# Fitting an antibody to a response regulator

A surface that mixes opposite charges with nonpolar patches poses a chemical problem: a binder must cover the greasy parts while finding partners for the polar groups it takes away from water. The target here, a response regulator from Micrococcaceae, offers such a surface, built from helices and loops. All structures and outcomes below come from computation, and none has been measured.

Target sequence: MRKTAVIIDDDLDVRGLIQGILVNAGLEVHAADSGAAGVEAVRRHGPDIIVLDFGLPDFNGVEAARRIRGFSSAPILMLTGHEDLADTPFAAGIHDLMAKPFSPRELRLRVEKLLSSDEQTGMQPD

Starting antibody Fv: VH: EVQLVESGGGLVQPGGSLRLSCAASGFTFSNYFMHWVRQAPGKGLEWVASILPSSSLKSYADSVKGRFTISADTSKNTAYLQMNSLRAEDTAVYYCARGNRGEYPFFSLIMDYWGQGTLVTVSS VL: DIQMTQSPSSLSASVGDRVTITCRASQSIDNYLAWYQQKPGKAPKLLIYSASSLQSGVPSRFSGSRSGTDFTLTISSLQPEDFATYYCQQFDDYPLTFGQGTKVEIK

Predicted complex (target, then binder):
Amino acid sequence: MRKTAVIIDDDLDVRGLIQGILVNAGLEVHAADSGAAGVEAVRRHGPDIIVLDFGLPDFNGVEAARRIRGFSSAPILMLTGHEDLADTPFAAGIHDLMAKPFSPRELRLRVEKLLSSDEQTGMQPD
Amino acid sequence: EVQLVESGGGLVQPGGSLRLSCAASGFTFSNYFMHWVRQAPGKGLEWVASILPSSSLKSYADSVKGRFTISADTSKNTAYLQMNSLRAEDTAVYYCARGNRGEYPFFSLIMDYWGQGTLVTVSS
Amino acid sequence: DIQMTQSPSSLSASVGDRVTITCRASQSIDNYLAWYQQKPGKAPKLLIYSASSLQSGVPSRFSGSRSGTDFTLTISSLQPEDFATYYCQQFDDYPLTFGQGTKVEIK
């Protein structure tokens, strides 16, 4: 079955870049442009992975992650311009961090790793 | 129509500075990655730097990191490349280019429109 | 860094010939490859993106293909306006890198 992702980022271009990368990797993708819309998208679609920006227009990504953890265990990859947020992600139920700017390779590999760990397949795409 | 016009090139001594400008028109400037790519005389293309103006996300080639600064002024629809500590190997035609963004774009890192280029010569 | 190796560095061909240019990535880049054409004194022009997708306004005699880390640009019937230098570019990882170019010359 096709894996599903939810992308939560208010920047149209970053959202489009992530969507293009994940669709090219074979995922079904749903996008949201705010924290509130993102939490609702996760609830509606039950994704296999969540890509979540720290900087959102209504509340930050850590708060969005906290709300999502109230009903979902899906892995969350957080995007940030803050390279030293390592102490925060694990306390908020965030599975990995990726600095912006990022490359298609960086995003693809992080997503593949998180999807593999969640399924416990041990298989990694090339 | 999409237009990119570079300016600010010229002759400079090693260790000097120049600021390049890329004036953009015909699209919503803040929503597109902008790239600087250079080409030394008789040589191939080398990526230099990229910026997304809306978020000020920036990337640099290792050969220019710490010496060059990319920036954008969305009120002027202009990207800039501040070049400091110039070296002879920085001699090149410098192009600005717009990232591709189509309806279903994979990738703003592909350069669909290019300016005419501006020549930077670093020589004693 | 991902290195892009183009071959040949130059070739001579006649109008009407089928021309093939290859580009090899030093590691997997999926389909994250573009092809550009550059004529002397001009800026590059995008031809192919995502390894095989034709940019709008580019003639259908241009095509791109992928086999693993090997990528091919093909011109099915070379025209006078196609004499130029061709570059591949990977955009899978920073730094963005170009091949060294392939000059296509009249025979």

H: and L: mark the binder's heavy and light chains, and residues without a prefix belong to the target. Numbering is sequential along each chain. Each variant is compared with the parent, the best design so far.

## Around Asp13, Asn24 and Pro104

Do H:p.Leu52Tyr and H:p.Leu109Ile improve, impair or maintain binding? They likely impair it severely. In the parent, H:Leu52 in CDR-H2 rests against Asp13, and H:Leu109 in CDR-H3 against Pro104. The variant has no reliable modelled pose. A bulky ring or a shifted branch point may spoil these fits, but the two effects cannot be separated.

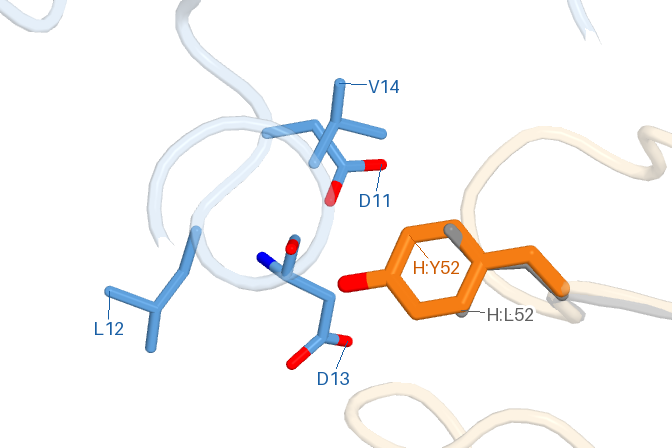
H:p.Leu52Tyr near Asp13, overlaid on the parent's pose, with the old side chain gray, the new one orange and target residues blue. Each close-up shows one of several predicted models, with close polar atoms joined by dashes; the text follows the consensus of the predictions, so the two can differ.

Would you judge that H:p.Ser30Gly with L:p.Asn31Tyr makes a better or a worse binder? A much worse one is predicted. H:Ser30 in CDR-H1 only grazes Asp13, whereas L:Asn31 in CDR-L1 hydrogen-bonds to Asn24. The variant cannot be placed with confidence, perhaps because tyrosine reaches too far to reproduce that pairing of amides.

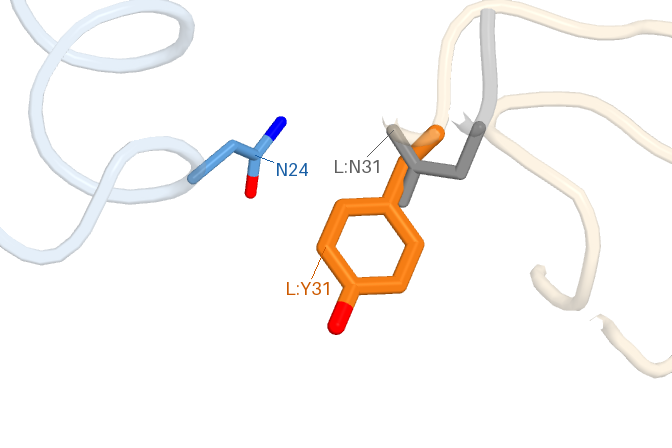
L:p.Asn31Tyr beside Asn24.

If H:p.Phe106Leu, L:p.Tyr32Asn and L:p.Asp92Tyr are made, is the result stronger or weaker? Far weaker, by prediction. H:Phe106 in CDR-H3 brushes Leu17 and Gly20, and L:Tyr32 in CDR-L1 covers Pro104. L:Asp92 in CDR-L3 forms salt bridges with Arg105 and Arg108, plus hydrogen bonds involving the backbone at Ser103 and Arg105. No dependable pose remains. Removing the charge that meets both arginines is a plausible cause, though all three swaps may contribute.

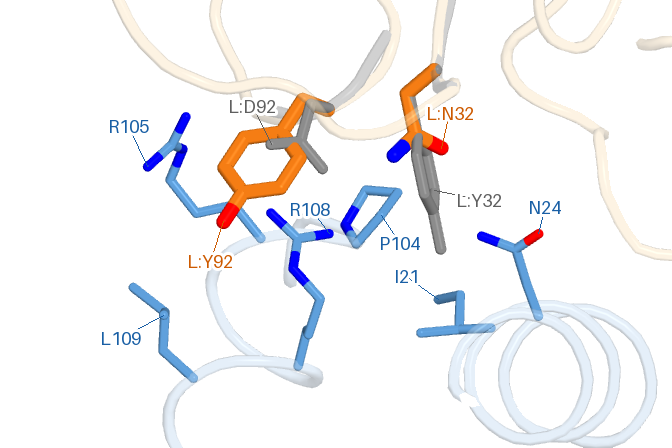
L:p.Asp92Tyr and L:p.Tyr32Asn near Asn24, Pro104, Arg105 and Arg108, overlaid on the parent's pose.

What happens to binding with H:p.Leu52Phe and L:p.Asn31His? It is expected to weaken sharply. The parent's contacts with Asp13 and Asn24 are again at stake, and the model finds no convincing arrangement. Both positions may be too tight for rings, although neither is tested alone.

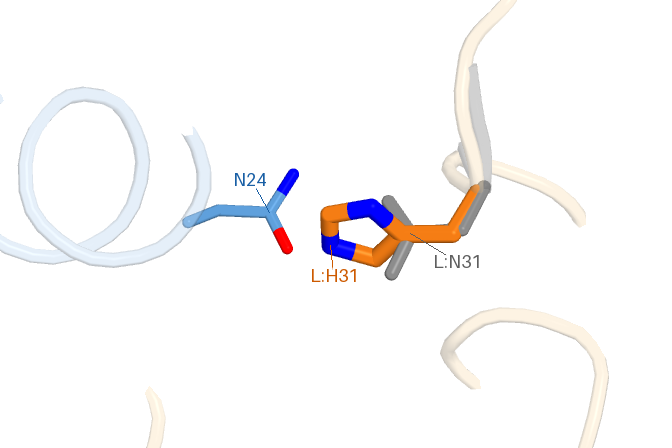
L:p.Asn31His beside Asn24, overlaid on the parent's pose.

## CDR-L3 and the stretch from Phe102 to Arg108

Are H:p.Phe107Leu, H:p.Ser108Pro and L:p.Tyr94Arg tolerated without loss of affinity? No, much of the predicted affinity is lost. The two CDR-H3 residues make no lasting target contact, while L:Tyr94 lies against Phe102 and Ser103. The variant's placement is uncertain. Arginine puts a charge where a ring meets a ring, and proline could distort CDR-H3.

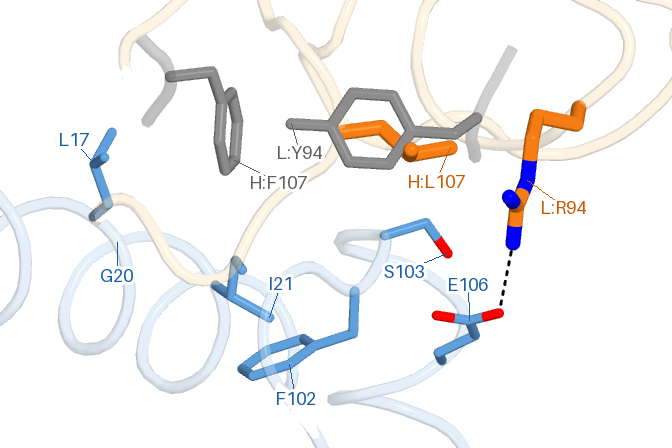
L:p.Tyr94Arg and H:p.Phe107Leu, with Leu17, Ile21, Phe102 and Ser103.

Do you estimate that H:p.Ser55Tyr and L:p.Phe91Leu improve, impair or maintain binding? They likely impair it greatly. H:Ser55 in CDR-H2 just reaches Asp11, and L:Phe91 just reaches Pro104. Such light contacts do not explain why a confident pose disappears. Crowding by tyrosine or poorer support for CDR-L3 are possibilities.

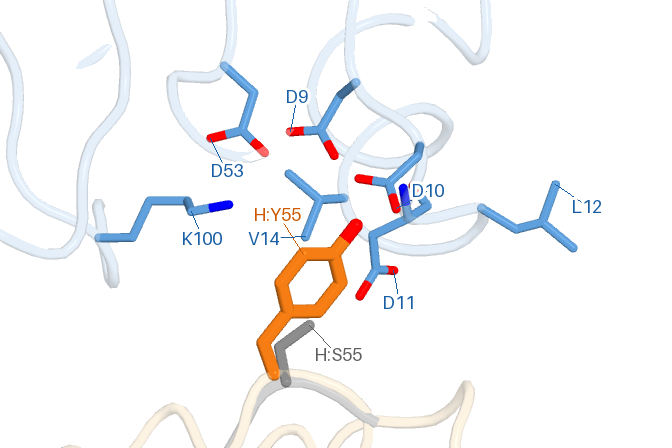
H:p.Ser55Tyr near Asp10, Asp11 and Lys100, overlaid on the parent's pose.

Do L:p.Asp93Glu and L:p.Tyr94Phe turn this into a better or a worse binder? A far worse one, the model suggests. L:Asp93 hydrogen-bonds to Ser103 and forms a salt bridge with Arg105, close to the like-charged Glu106. Glutamate keeps the charge but extends it, and phenylalanine keeps the ring of L:Tyr94 but drops its hydroxyl. Even these conservative swaps leave no trustworthy pose, suggesting that exact geometry matters here.

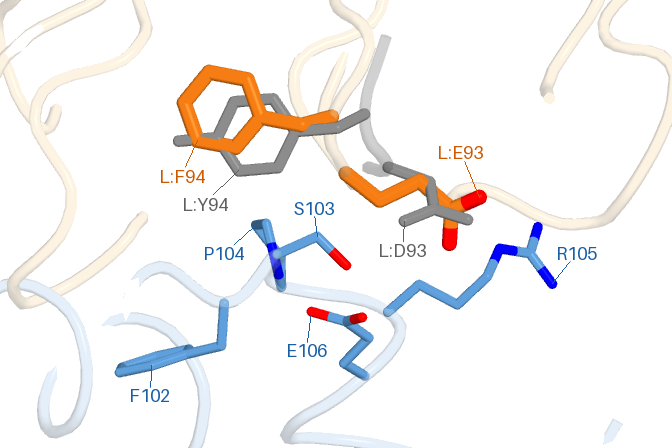
L:p.Asp93Glu and L:p.Tyr94Phe along Phe102 to Glu106, overlaid on the parent's pose.

With H:p.Ser30Gly, L:p.Ser28Pro and L:p.Asp93Pro, would you call the result stronger or weaker? Much weaker, as computed. Besides the faint touch of H:Ser30 on Asp13, the parent has a backbone hydrogen bond from L:Ser28 in CDR-L1 to Arg105, and the polar contacts of L:Asp93. The variant finds no secure position. Proline restricts the backbone and cannot replace a carboxylate, so both loops around Arg105 may suffer.

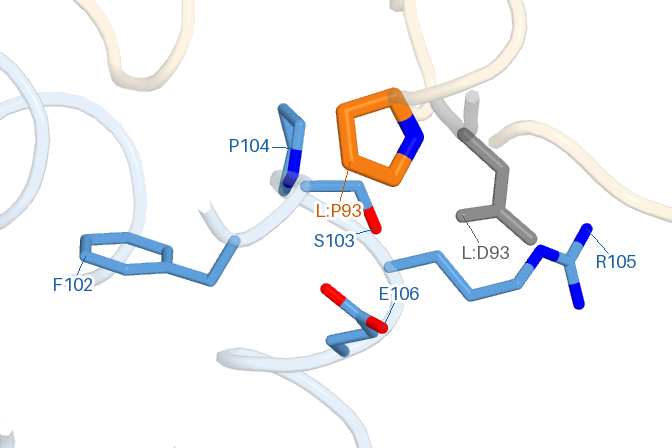
L:p.Asp93Pro near Ser103 and Arg105, overlaid on the parent's pose.

What happens if we go with L:p.Asp93Phe and L:p.Tyr94Trp? Predicted binding falls steeply. Phenylalanine cannot supply the bonds L:Asp93 makes with Ser103 and Arg105, and tryptophan enlarges the ring beside Phe102. With no credible pose to inspect, the inference is that added nonpolar bulk does not make up for a polar fit.

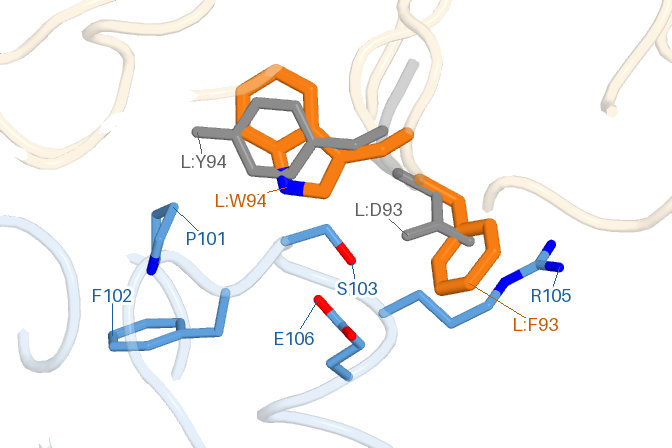
L:p.Asp93Phe and L:p.Tyr94Trp near Phe102, Ser103 and Arg105.

Can H:p.Phe107His, L:p.Asp92Gly and L:p.Asp93Ser be made without losing affinity? No, a large loss is predicted. H:Phe107 has no steady partner on the target, but the light-chain swaps remove both carboxylates facing Arg105, one of which also meets Arg108. The pose becomes unreliable, plausibly for want of those charges. The starting design is still the parent.

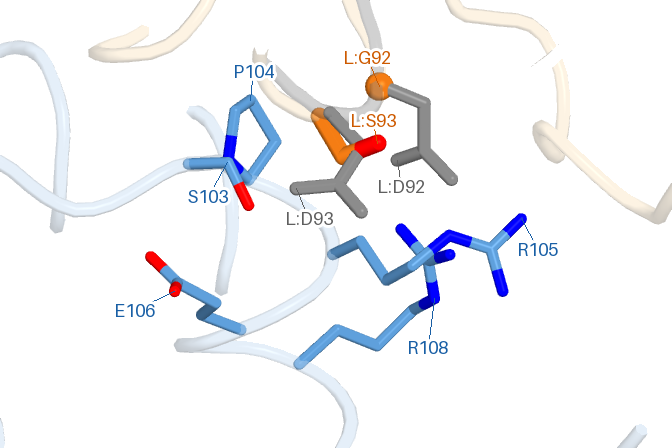
L:p.Asp92Gly and L:p.Asp93Ser near Ser103, Arg105 and Arg108, overlaid on the parent's pose.

## The heavy-chain loops along Asp13 to Asn24 and Lys100

Should H:p.Tyr32Asn and H:p.Ser108Gly improve, impair or maintain binding? They likely improve it, and both are carried into the new parent. Neither original residue holds a steady target contact. H:Asn32 in CDR-H1 now grazes Asp13, H:Gly108 still has no regular partner, and L:Asp92 loses its backbone hydrogen bond to Ser103. These contacts do not explain the gain; smaller residues may let the loops settle more easily.

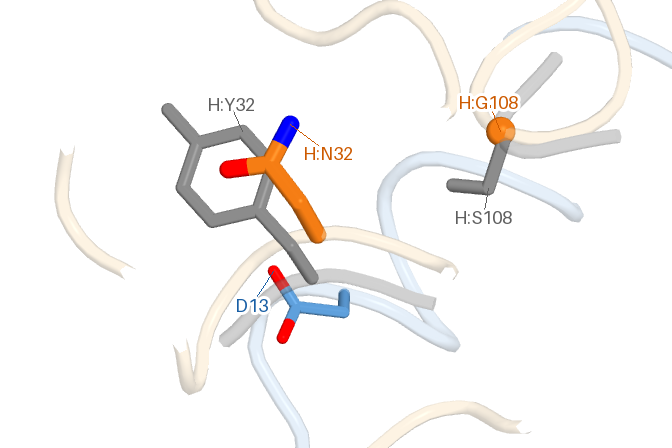
H:p.Tyr32Asn and H:p.Ser108Gly, with Asp13.

How would you assess H:p.Leu57Met with H:p.Pro105Ser: a better or a worse binder? A better one is predicted, so this variant becomes the parent. In CDR-H2, H:Leu57 leans on Lys100, and the longer, flexible methionine reaches Pro101 as well. In CDR-H3, H:Pro105 sits on Gly20, whereas serine lightly touches Asp13, Gly16 and Leu17. Broader packing, a freer loop or both could account for the gain.

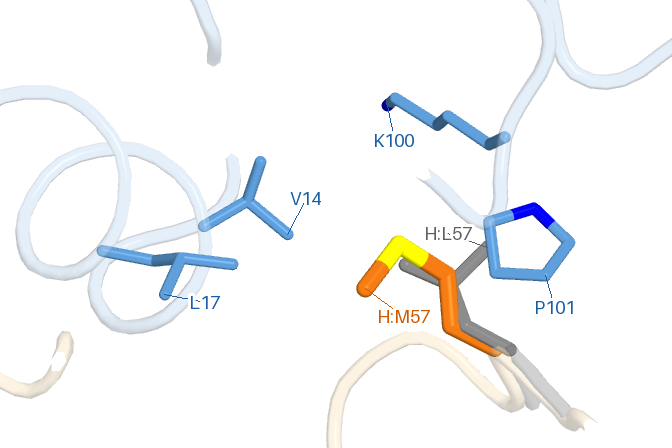
H:p.Leu57Met with Val14, Leu17, Lys100 and Pro101.

If H:p.Met57Phe, H:p.Phe106Ala and H:p.Leu109Val are made, is binding stronger or weaker? It is modelled as far weaker. In this parent, H:Met57 covers Lys100 and Pro101, H:Phe106 presses on Leu17, and H:Leu109 on Pro104. Stiffening the first side chain and shortening the other two may disturb several packing sites at once, and no firm pose emerges.

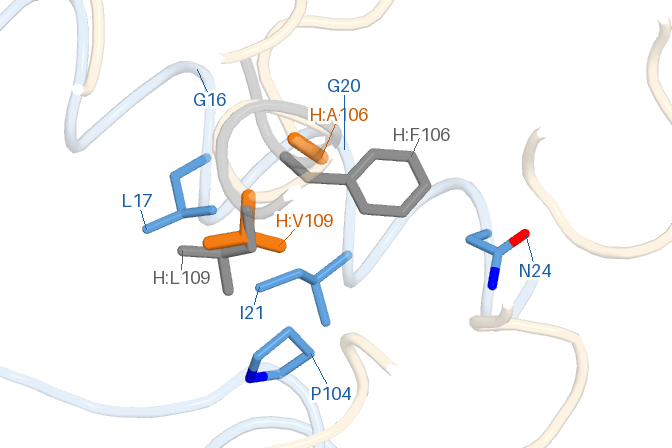
H:p.Phe106Ala and H:p.Leu109Val near Leu17, Gly20 and Pro104, overlaid on the parent's pose.

What do H:p.Ser105Gly and L:p.Phe91Asp do to binding? It is expected to drop markedly. H:Ser105 skims Asp13, Gly16 and Leu17, and L:Phe91 skims Pro104, so the contacts alone hardly account for the lack of a confident pose. Both variants that replace L:Phe91 fare badly, hinting that its ring supports the binder's own structure, though each carries a second swap.

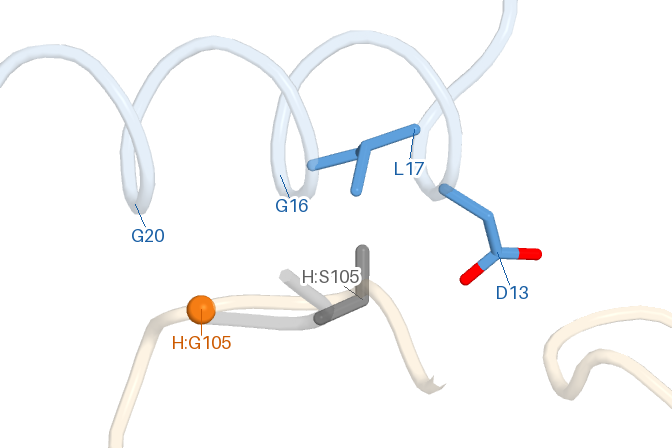
H:p.Ser105Gly near Asp13, Gly16, Leu17 and Gly20, overlaid on the parent's pose.

Are H:p.Ser56Asn, H:p.Phe106Tyr and H:p.Phe107His tolerated without loss of affinity? Yes, predicted affinity even improves, and all three pass into the parent. Where H:Phe106 meets Leu17, tyrosine lies along Gly20, Ile21 and Asn24. Glycine leaves room for a flat ring, and a hydroxyl may suit the polar edge at Asn24. H:Asn56 in CDR-H2 and H:His107 make no steady target contact, like their predecessors, and H:Arg101 loses its salt bridge to Asp13. The credit belongs to the set.

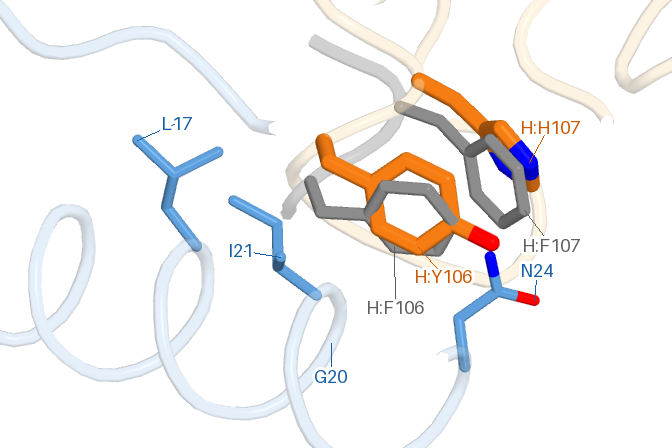
H:p.Phe106Tyr and H:p.Phe107His with Leu17, Gly20, Ile21 and Asn24.

Would H:p.Lys58Val and H:p.Tyr106Asp improve, impair or maintain binding? They likely maintain it, and the parent is kept. Lysine and valine at H:58 in CDR-H2 both just reach Pro101. Aspartate gives up the tyrosine's packing and only brushes Gly16 and Leu17, while H:Met57 gains contact with Phe102. That gain may offset the loss, but a ring at H:106 appears dispensable in this setting.

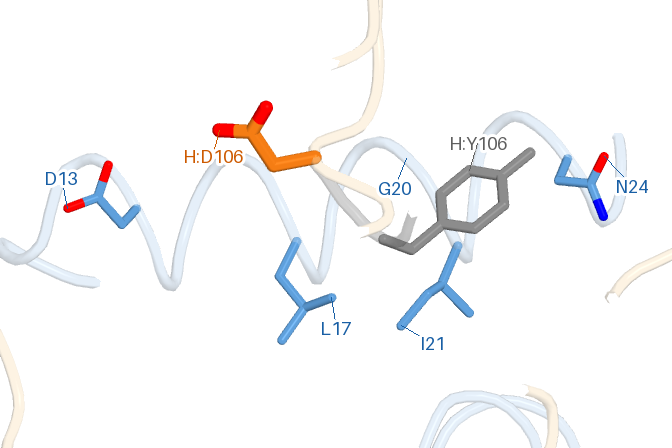
H:p.Tyr106Asp with Asp13, Leu17, Gly20, Ile21 and Asn24.

## What this target wants from a binder

The best design carries H:p.Tyr32Asn, H:p.Ser56Asn, H:p.Leu57Met, H:p.Pro105Ser, H:p.Phe106Tyr, H:p.Phe107His and H:p.Ser108Gly, with the light chain unchanged. It has a confidently modelled interface and is predicted to bind far better than the start.

Final sequence: VH: EVQLVESGGGLVQPGGSLRLSCAASGFTFSNNFMHWVRQAPGKGLEWVASILPSSNMKSYADSVKGRFTISADTSKNTAYLQMNSLRAEDTAVYYCARGNRGEYSYHGLIMDYWGQGTLVTVSS VL: DIQMTQSPSSLSASVGDRVTITCRASQSIDNYLAWYQQKPGKAPKLLIYSASSLQSGVPSRFSGSRSGTDFTLTISSLQPEDFATYYCQQFDDYPLTFGQGTKVEIK

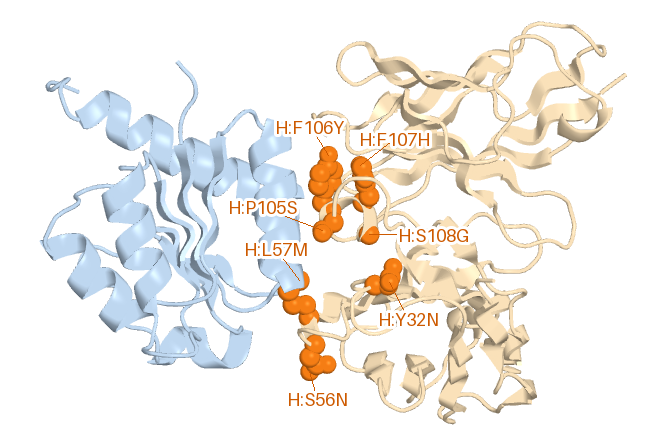
The final complex, with the target pale blue, the binder pale orange and side chains that differ from the start as orange spheres.

The predictions favor keeping the light chain's polar network. L:Asp92 supplies a short acidic side chain for Arg105 and Arg108, L:Asp93 hydrogen-bonds to Ser103, and L:Gln27 and L:Ser28 bond to Arg105. The small amide of L:Asn31 meets Asn24, as does L:Tyr32, which also covers Pro104. L:Tyr94 provides a ring for Phe102.

In the heavy chain, they favor leucine at H:52 and H:109 against Asp13 and Pro104, a hydrogen bond from H:Ser54 to Asp13, and flexible methionine at H:57 over Lys100 and Pro101. Small H:Ser105 fits against Gly16 and Leu17, while H:Tyr106 covers Gly20, Ile21 and Asn24, with some latitude at that position.

They disfavor rings at H:52, H:57 and L:31, branching near the backbone at H:109, and replacing L:Phe91 through L:Tyr94. Because every variant combines swaps, these preferences are inferences. The predicted gains all come from adjusting the heavy-chain loops while leaving the light chain intact.